The surface that this nanobody covers lies near the C-terminus of its target, an addiction module component from Sphingomonas guangdongensis. It comprises two helical stretches, the loop between them and the tail of the chain, and it mixes hydrophobic side chains with acidic ones. Every structure and binding outcome described here is predicted by computation, not measured.

Target sequence: MAMLENFDRNDLARVLRHLRDAAEERRALDHEEAGTGVTDPEWPHGGSYADRLRTSIESSRRAVSDQQVLAAWQMTTGEAGDPDADLLIAEIERRNLDL

Starting nanobody sequence: QVQLQESGGGLVQAGGSLRLSCAASGNILLIKTTGWYRQAPGKERELVASISFDGSTNYADSVKGRFTISRDNAKNTVYLQMNSLKPEDTAVYYCAAARRYYPSGRTLTPSDWNYWGQGTQVTVSS

This is the structural model for those sequences.
């Protein structure tokens, strides 16, 4: 898969923001599903808080293409323990880009 | 997936030289660090040399001045040039690759490496 031309630091920041948003929402979803399974009465029938989180996570991930994930990875050092590198590796694995 | 294939091992007299090659294929853009390990019979694997994406290198004390790691990006191949070989260098040599960068001075363990080759035997006779 070829690297994107002209991928810059602003593009990297945008990719990381989307992936951080998805990761944060994934943690919230894990909390919701581990808690009680009780429907929040503030949410209307036909949609649950968990379903809204799933949709938002998917939207954040879809905003970033495979090529953008790989280009972002190439811009990071990949230093062990770097939170940005951890986000990118997790997404690479989730998308099977390491296969 | 990343696949690593070693070559260049064999039998050589003490004082001689060998060049090992590690050809990488597959999703190689994931690799930030490539290295060589060796394992002598009855011993633990030890890191011999590594080269990172930025060209920085690291060597075990026992091989400094005798071994040189290098990379040919066009061929996706990392080399270990081994000069002034000693019987103590006799081992199976493994190529390994990691998705992470390891700053100089950090101790690496075998679990830090994501991909491993099958190994190539180097035997140094007296």
């Amino acid at each position: 898969m070829a690297m994107l031309e002209n991928f810059d630091r602003n593009d990297l920041a945008r990719v990381l923001r989307h992936l951080r948003d998805a990761a944060e929402e994934r943690r919230a979803l894990d909390h919701e599903e581990a808690g009680t399974g009780v429907t929040d009465p503030e949410w209307p029938h036909g949609g649950s808080y968990a379903d809204r989180l799933r949709t938002s996570i998917e939207s954040s991930r879809r905003a970033v293409s495979d090529q953008q994930v790989l280009a972002a990875w190439q811009m990071t050092t990949g230093e062990a323990g770097d939170p940005d590198a951890d986000l990118l590796i997790a997404e690479i694995e989730r998308r099977n880009l390491d296969l | 997936q990343v696949q690593l294939q070693e070559s260049g091992g064999g039998l050589v007299q003490a004082g001689g030289s060998l060049r090992l090659s590690c050809a990488a294929s597959g999703n190689i853009l994931l690799i930030k660090t490539t290295g060589w390990y060796r394992q002598a019979p009855g011993k633990e694997r030890e890191l011999v040399a590594s080269i990172s994406f930025d060209g920085s290198t690291n060597y075990a004390d026992s091989v400094k001045g005798r071994f040189t790691i290098s990379r040919d990006n066009a061929k996706n191949t990392v080399y270990l040039q081994m000069n002034s070989l000693k019987p103590e260098d006799t081992a199976v040599y493994y190529c390994a690759a990691a998705r992470r960068y390891y700053p100089s001075g950090r101790t690496l363990t075998p679990s830090d490496w994501n991909y491993w080759g099958q190994g190539t035997q180097v035997t140094v006779s007296s």

Residues are numbered sequentially along each chain, not by an antibody convention. Mutations are always in the binder, and each mutant is made from the best design so far, the current lead. The starting nanobody, which holds that role initially, has no reliably modelled position on the target, so its contacts cannot be assigned.

The first mutant combines R100T and Y101L in CDR3, removing a positive charge and an aromatic ring. Its predicted grip on the target is thereby loosened. It has no dependable pose either, so contacts cannot explain the decline, and the starting design remains the lead.

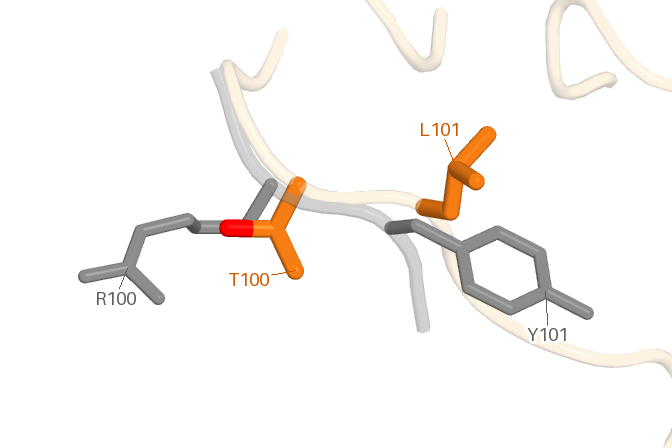
R100T and Y101L, with the old binder laid onto the new pose and no target residue near enough to draw; close-ups show old side chains in gray, new ones in orange and target residues in blue. These views use one predicted model apiece and draw its polar contacts as dashes; the discussion ignores those that don't recur across predictions.

R100N and P103G replace the same arginine with a neutral amide and a nearby proline with flexible glycine. Should both be made, recognition of the target is expected to deteriorate. A floppier CDR3 could be responsible, but the placement remains uncertain, and the pair is dropped.

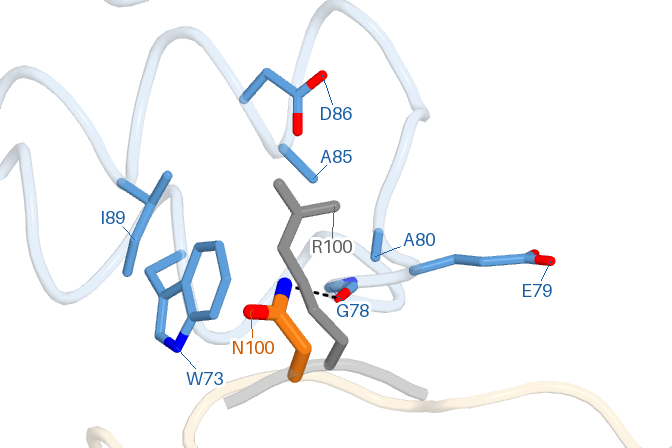
R100N near target residues W73, A80, D86 and I89.

In CDR1, N27I makes a polar position hydrophobic, while L30D makes a hydrophobic one acidic. This mutant has lower predicted affinity than the current lead. Added negative charge may suit an acidic surface poorly, although there is no trustworthy pose to support that inference.

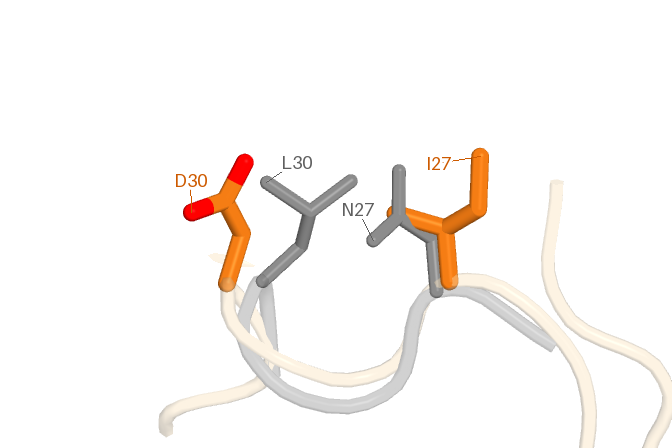
L30D and N27I, with the old binder laid onto the new pose and no target residue within drawing range.

P103S alone exchanges the CDR3 proline for a small polar residue. The modelled grip stays about as it was. The binder still finds no definite position, and the lead keeps its proline.

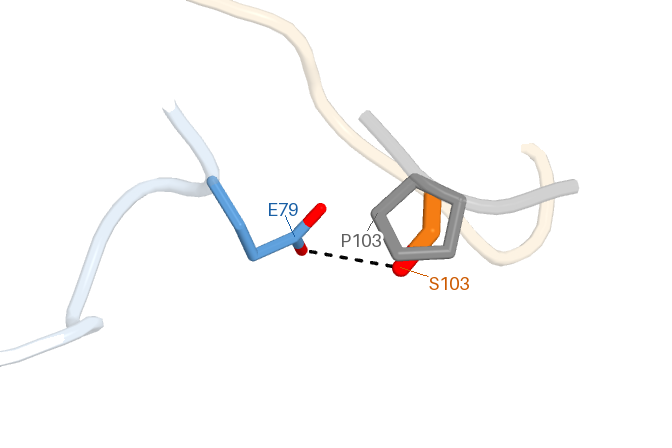
P103S beside target residue E79.

K32V, F53T and P103N alter all three CDRs, removing a charge, an aromatic ring and a backbone constraint. With these mutations, recognition is predicted to worsen. No clear complex emerges to show which loss matters, and none is kept.

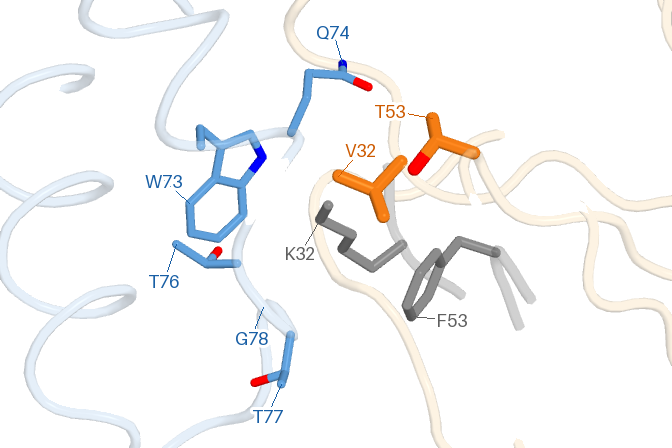
K32V and F53T near target residues W73, Q74, T76, T77 and G78.

K32R and F53Y are conservative substitutions, and they are joined by Y101K, which puts a positive charge in CDR3. Computed affinity is lower than that of the current lead. The binding mode is unresolved, but extra positive charge is evidently no guarantee of improvement against an acidic surface.

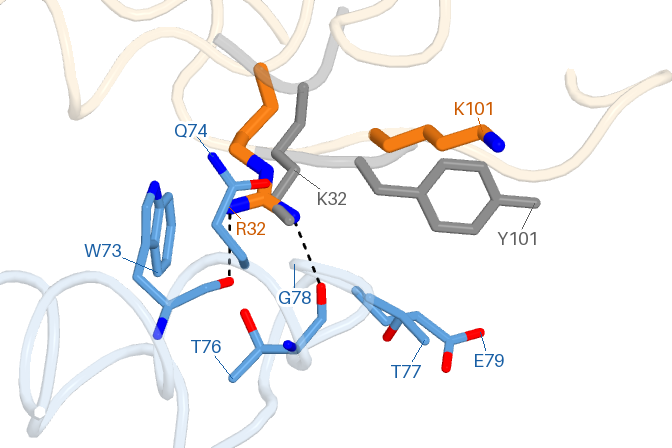
K32R and Y101K near target residues W73, T77, G78 and E79.

K32R is now paired with Y101D, an acidic replacement for the tyrosine. The predicted grip is loosened, again without a credible pose. Leucine, lysine and aspartate at binder position 101 have all appeared in poorer mutants, which hints that the ring is useful, though it has never been changed alone.

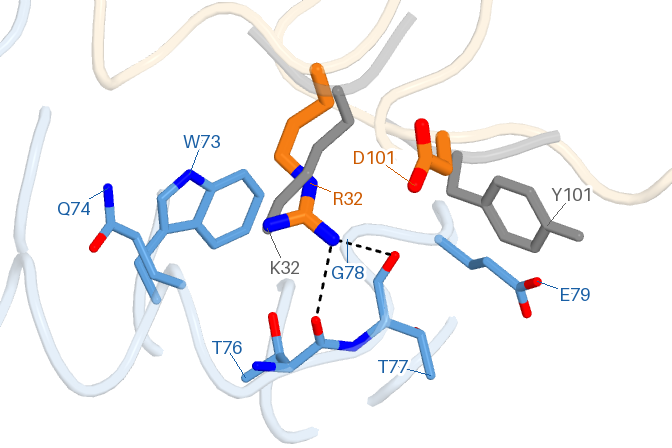
K32R and Y101D near target residues W73, T77, G78 and E79.

Y102F removes only the hydroxyl from the neighbouring CDR3 tyrosine. Recognition is expected to continue essentially unaltered. With neither design placed securely, this says little about the hydroxyl, and the starting sequence stands.

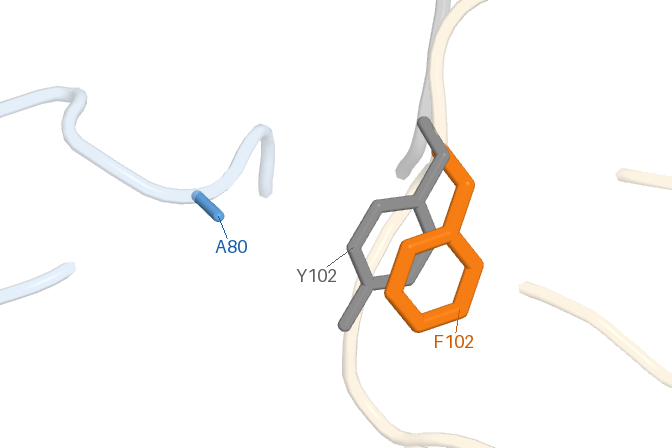
Y102F beside target residue A80.

The next mutant carries N27W in CDR1 and R99Y and R100K in CDR3, adding two aromatic rings and removing one positive charge. Its predicted affinity is higher, and it becomes the current lead, now with a well-defined pose. Binder W27 rests against target M1 and L97 and hydrogen-bonds to the backbone of L99. Binder Y99 lies on target W73 and I89 and hydrogen-bonds to D98, while binder K100 touches target A80 and I89 and forms a salt bridge with D86. Each new side chain offers a nonpolar body and a polar group, which plausibly suits this mixed surface, but the credit cannot be divided among them.

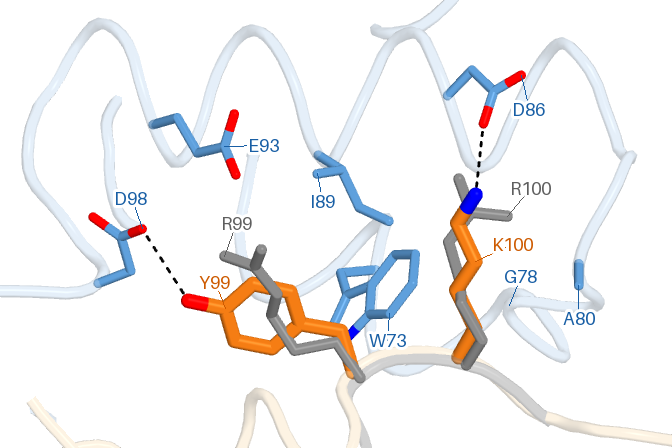
R100K and R99Y among target residues W73, A80, D86, I89 and D98.

K32L, Y99F and K100Y are then made together. In the lead, binder K32 hydrogen-bonds to the backbone of target W73 and T76 and leans on W73 and T77, while binder Y99 and K100 engage the target's D98 and D86. The modelled grip is greatly loosened, and the defined pose is lost. Leucine and phenylalanine cannot make side-chain hydrogen bonds, and tyrosine cannot make a salt bridge, so any of the three could be responsible. The lead is unchanged.

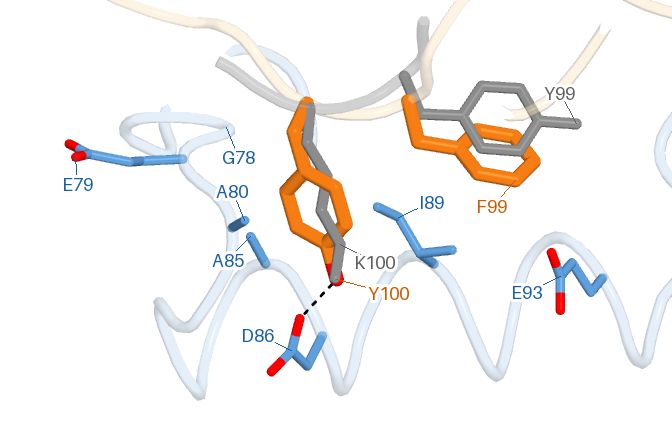
K100Y and Y99F near target residues A80, A85, D86, I89 and E93.

P103G, this time alone, removes a proline that sits against E79 in the target's loop. Should this mutation be made, recognition is predicted to deteriorate. The binder can no longer be placed with confidence. Serine was tolerated here in the starting design, so the trouble may be glycine's exceptional flexibility as much as the missing ring.

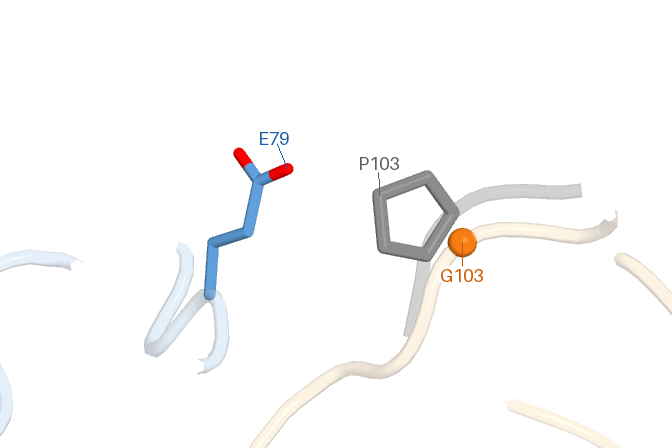
P103G beside target residue E79.

L30Y enlarges a CDR1 residue whose side chain nestles against target I92 and D98 and whose backbone hydrogen-bonds to target W73. The mutant's computed affinity is far lower than the lead's, and no reliable pose remains. As this is a single mutation, position 30 is clearly sensitive; a likely reading is that the space fits leucine but not a long aromatic side chain.

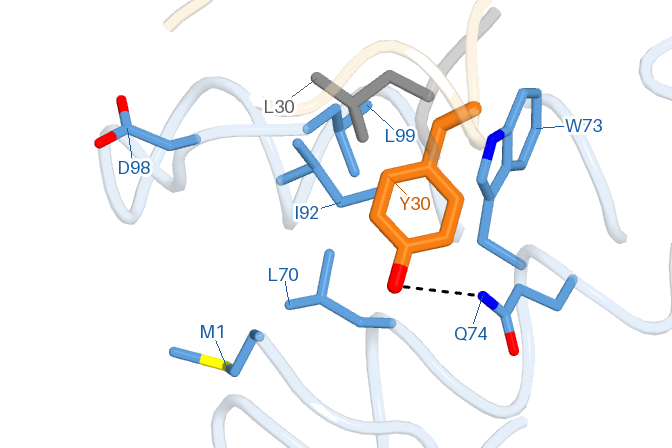
L30Y among target residues L70, W73, I92, D98 and L99.

W27N restores the original asparagine in place of the tryptophan touching target M1, L97 and L99, and L30I swaps the leucine at target I92 and D98 for its isomer. The predicted grip is sharply weakened, and the placement becomes uncertain. Isoleucine branches closer to the backbone and may fit poorly, but the loss of the tryptophan could also account for the result. Both mutations are discarded.

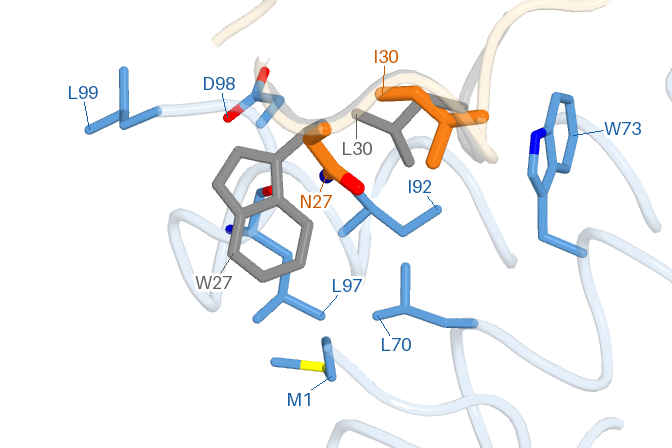
W27N and L30I, laid onto the earlier design's pose, near target residues M1, W73, I92, L97 and L99.

W27A trims that tryptophan to a methyl group, while L29Y enlarges a CDR1 leucine that touches target M3. With both in place, recognition is expected to improve, and this mutant becomes the current lead. Binder A27 touches target D98, and binder Y29 lies against target L70 and hydrogen-bonds to the backbone of L97. Either mutation, or the redistribution of bulk along the loop, may supply the gain. The tryptophan is dispensable in this setting, which casts more suspicion on L30I in the previous mutant.

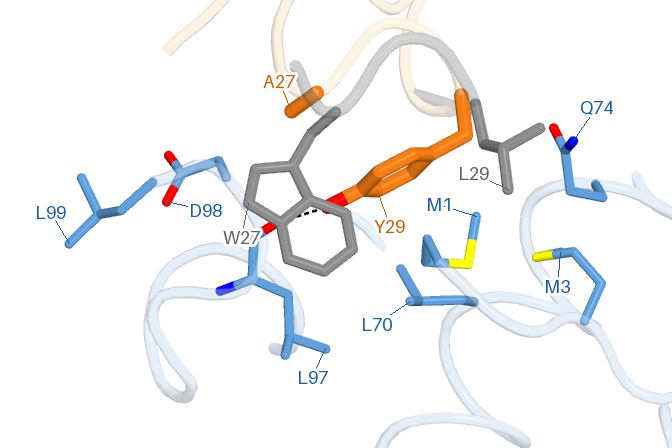
L29Y and W27A near target residues M1, M3, L70, L97 and D98.

K100Y is now made alone, replacing the lysine that touches target A80 and I89 and pairs with D86. Predicted affinity is higher than that of the current lead, and the mutation is carried forward. The tyrosine keeps both nonpolar contacts, adds target A85 and hydrogen-bonds to D86. Its ring probably covers this patch better, while its hydroxyl still gives the acid a partner. The earlier collapse of the mutant containing K100Y therefore more likely reflects K32L or Y99F, although CDR1 has changed since.

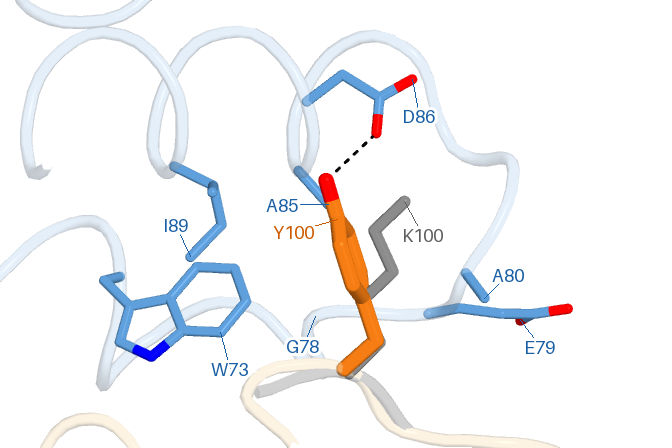
K100Y among target residues W73, A80, A85, D86 and I89.

Y29F, L30F and Y100I come next. Binder Y29 contacts target L70, Q74 and L97; binder L30 contacts W73, I92 and D98; and binder Y100 covers A80, A85 and I89 while bonding to D86. The modelled grip is drastically loosened, leaving no dependable pose. Two hydroxyls disappear and position 30 again receives a ring. That echoes L30Y, though the three effects cannot be separated, and the lead stays.

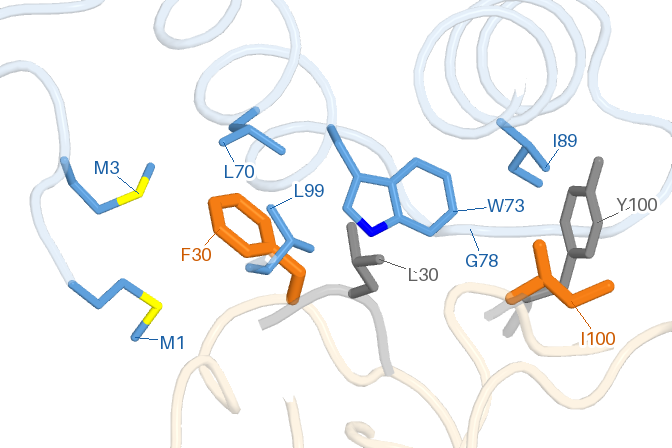
L30F and Y100I near target residues L70, W73, G78, I89 and L99.

Y29T and L30H put polar residues in place of the tyrosine on target L70 and the leucine on target I92 and D98. Recognition is predicted to deteriorate severely, and the pair is rejected. Binder T29 only grazes target Q74 and L99. Binder H30 keeps the backbone hydrogen bond to target W73 and rests on that residue, but leaves I92 and D98. Farther away, binder Y100 gains contact with target W73, while binder Q1 and Y99 both lose their hydrogen bonds to target D98. A poor fit in CDR1 thus appears to disturb the hold on the target's tail.

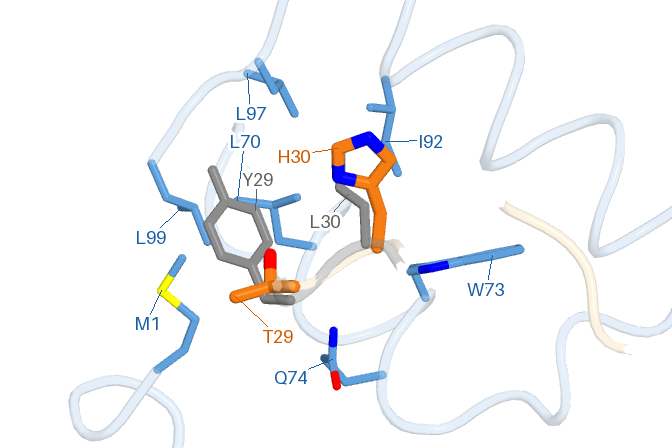
L30H and Y29T near target residues L70, W73, Q74, I92 and L99.

Y29I alone replaces the tyrosine that lies on target L70, bonds to the backbone of target L97 and uses its own backbone to bond to target Q74. Computed affinity is similar to that of the current lead, which is retained. The isoleucine simply rests against target Q74. The tyrosine's particular contacts thus seem dispensable, suggesting that position 30 is the more demanding of the two.

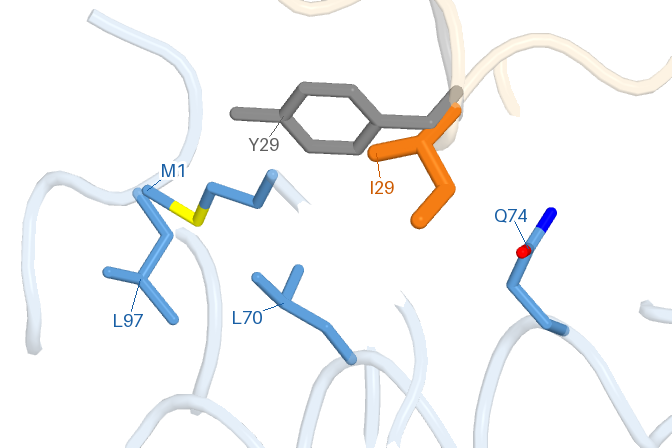
Y29I near target residues M1, L70, Q74 and L97.

The best design overall is therefore the lead established by K100Y. It differs from the start by N27A, L29Y, R99Y and R100Y, has a confidently modelled interface and is predicted to bind far better.

Final nanobody sequence: QVQLQESGGGLVQAGGSLRLSCAASGAIYLIKTTGWYRQAPGKERELVASISFDGSTNYADSVKGRFTISRDNAKNTVYLQMNSLKPEDTAVYYCAAAYYYYPSGRTLTPSDWNYWGQGTQVTVSS

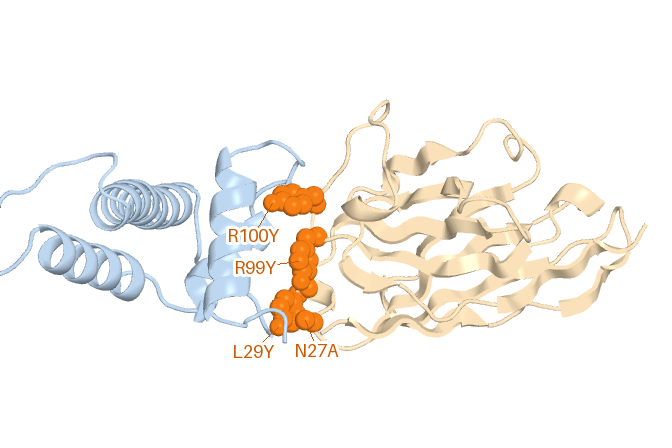
The whole final complex, with the target in pale blue, the binder in pale orange and the side chains that differ from the start as orange spheres.

Against this target, the predictions favor side chains in CDR3 that combine a nonpolar surface with a hydrogen-bonding tip. Tyrosine at binder position 100 covers target A80, A85 and I89 and bonds to D86, outperforming lysine despite giving up a salt bridge. Tyrosine at 99 likewise joins target I89 to D98, although its contribution is never isolated. Binder Y101, Y102, P103 and R106 line the target's loop between T77 and A80, partly through backbone hydrogen bonds. Binder F53 also touches target T77, and binder Q1 pairs with the backbone of target D98 and L99.

In CDR1, the predictions favor leucine at position 30, against target I92 and D98, since every mutant that replaces it fares worse. They also support keeping K32, which bonds to the backbone of target W73 and T76, though it is only ever changed in combination. Position 29 accepts tyrosine or isoleucine, and alanine suffices at 27 alongside Y29. The changes to avoid are a ring at 30, glycine at 103 and, less certainly, removal of the polar tips at 32, 99 and 100.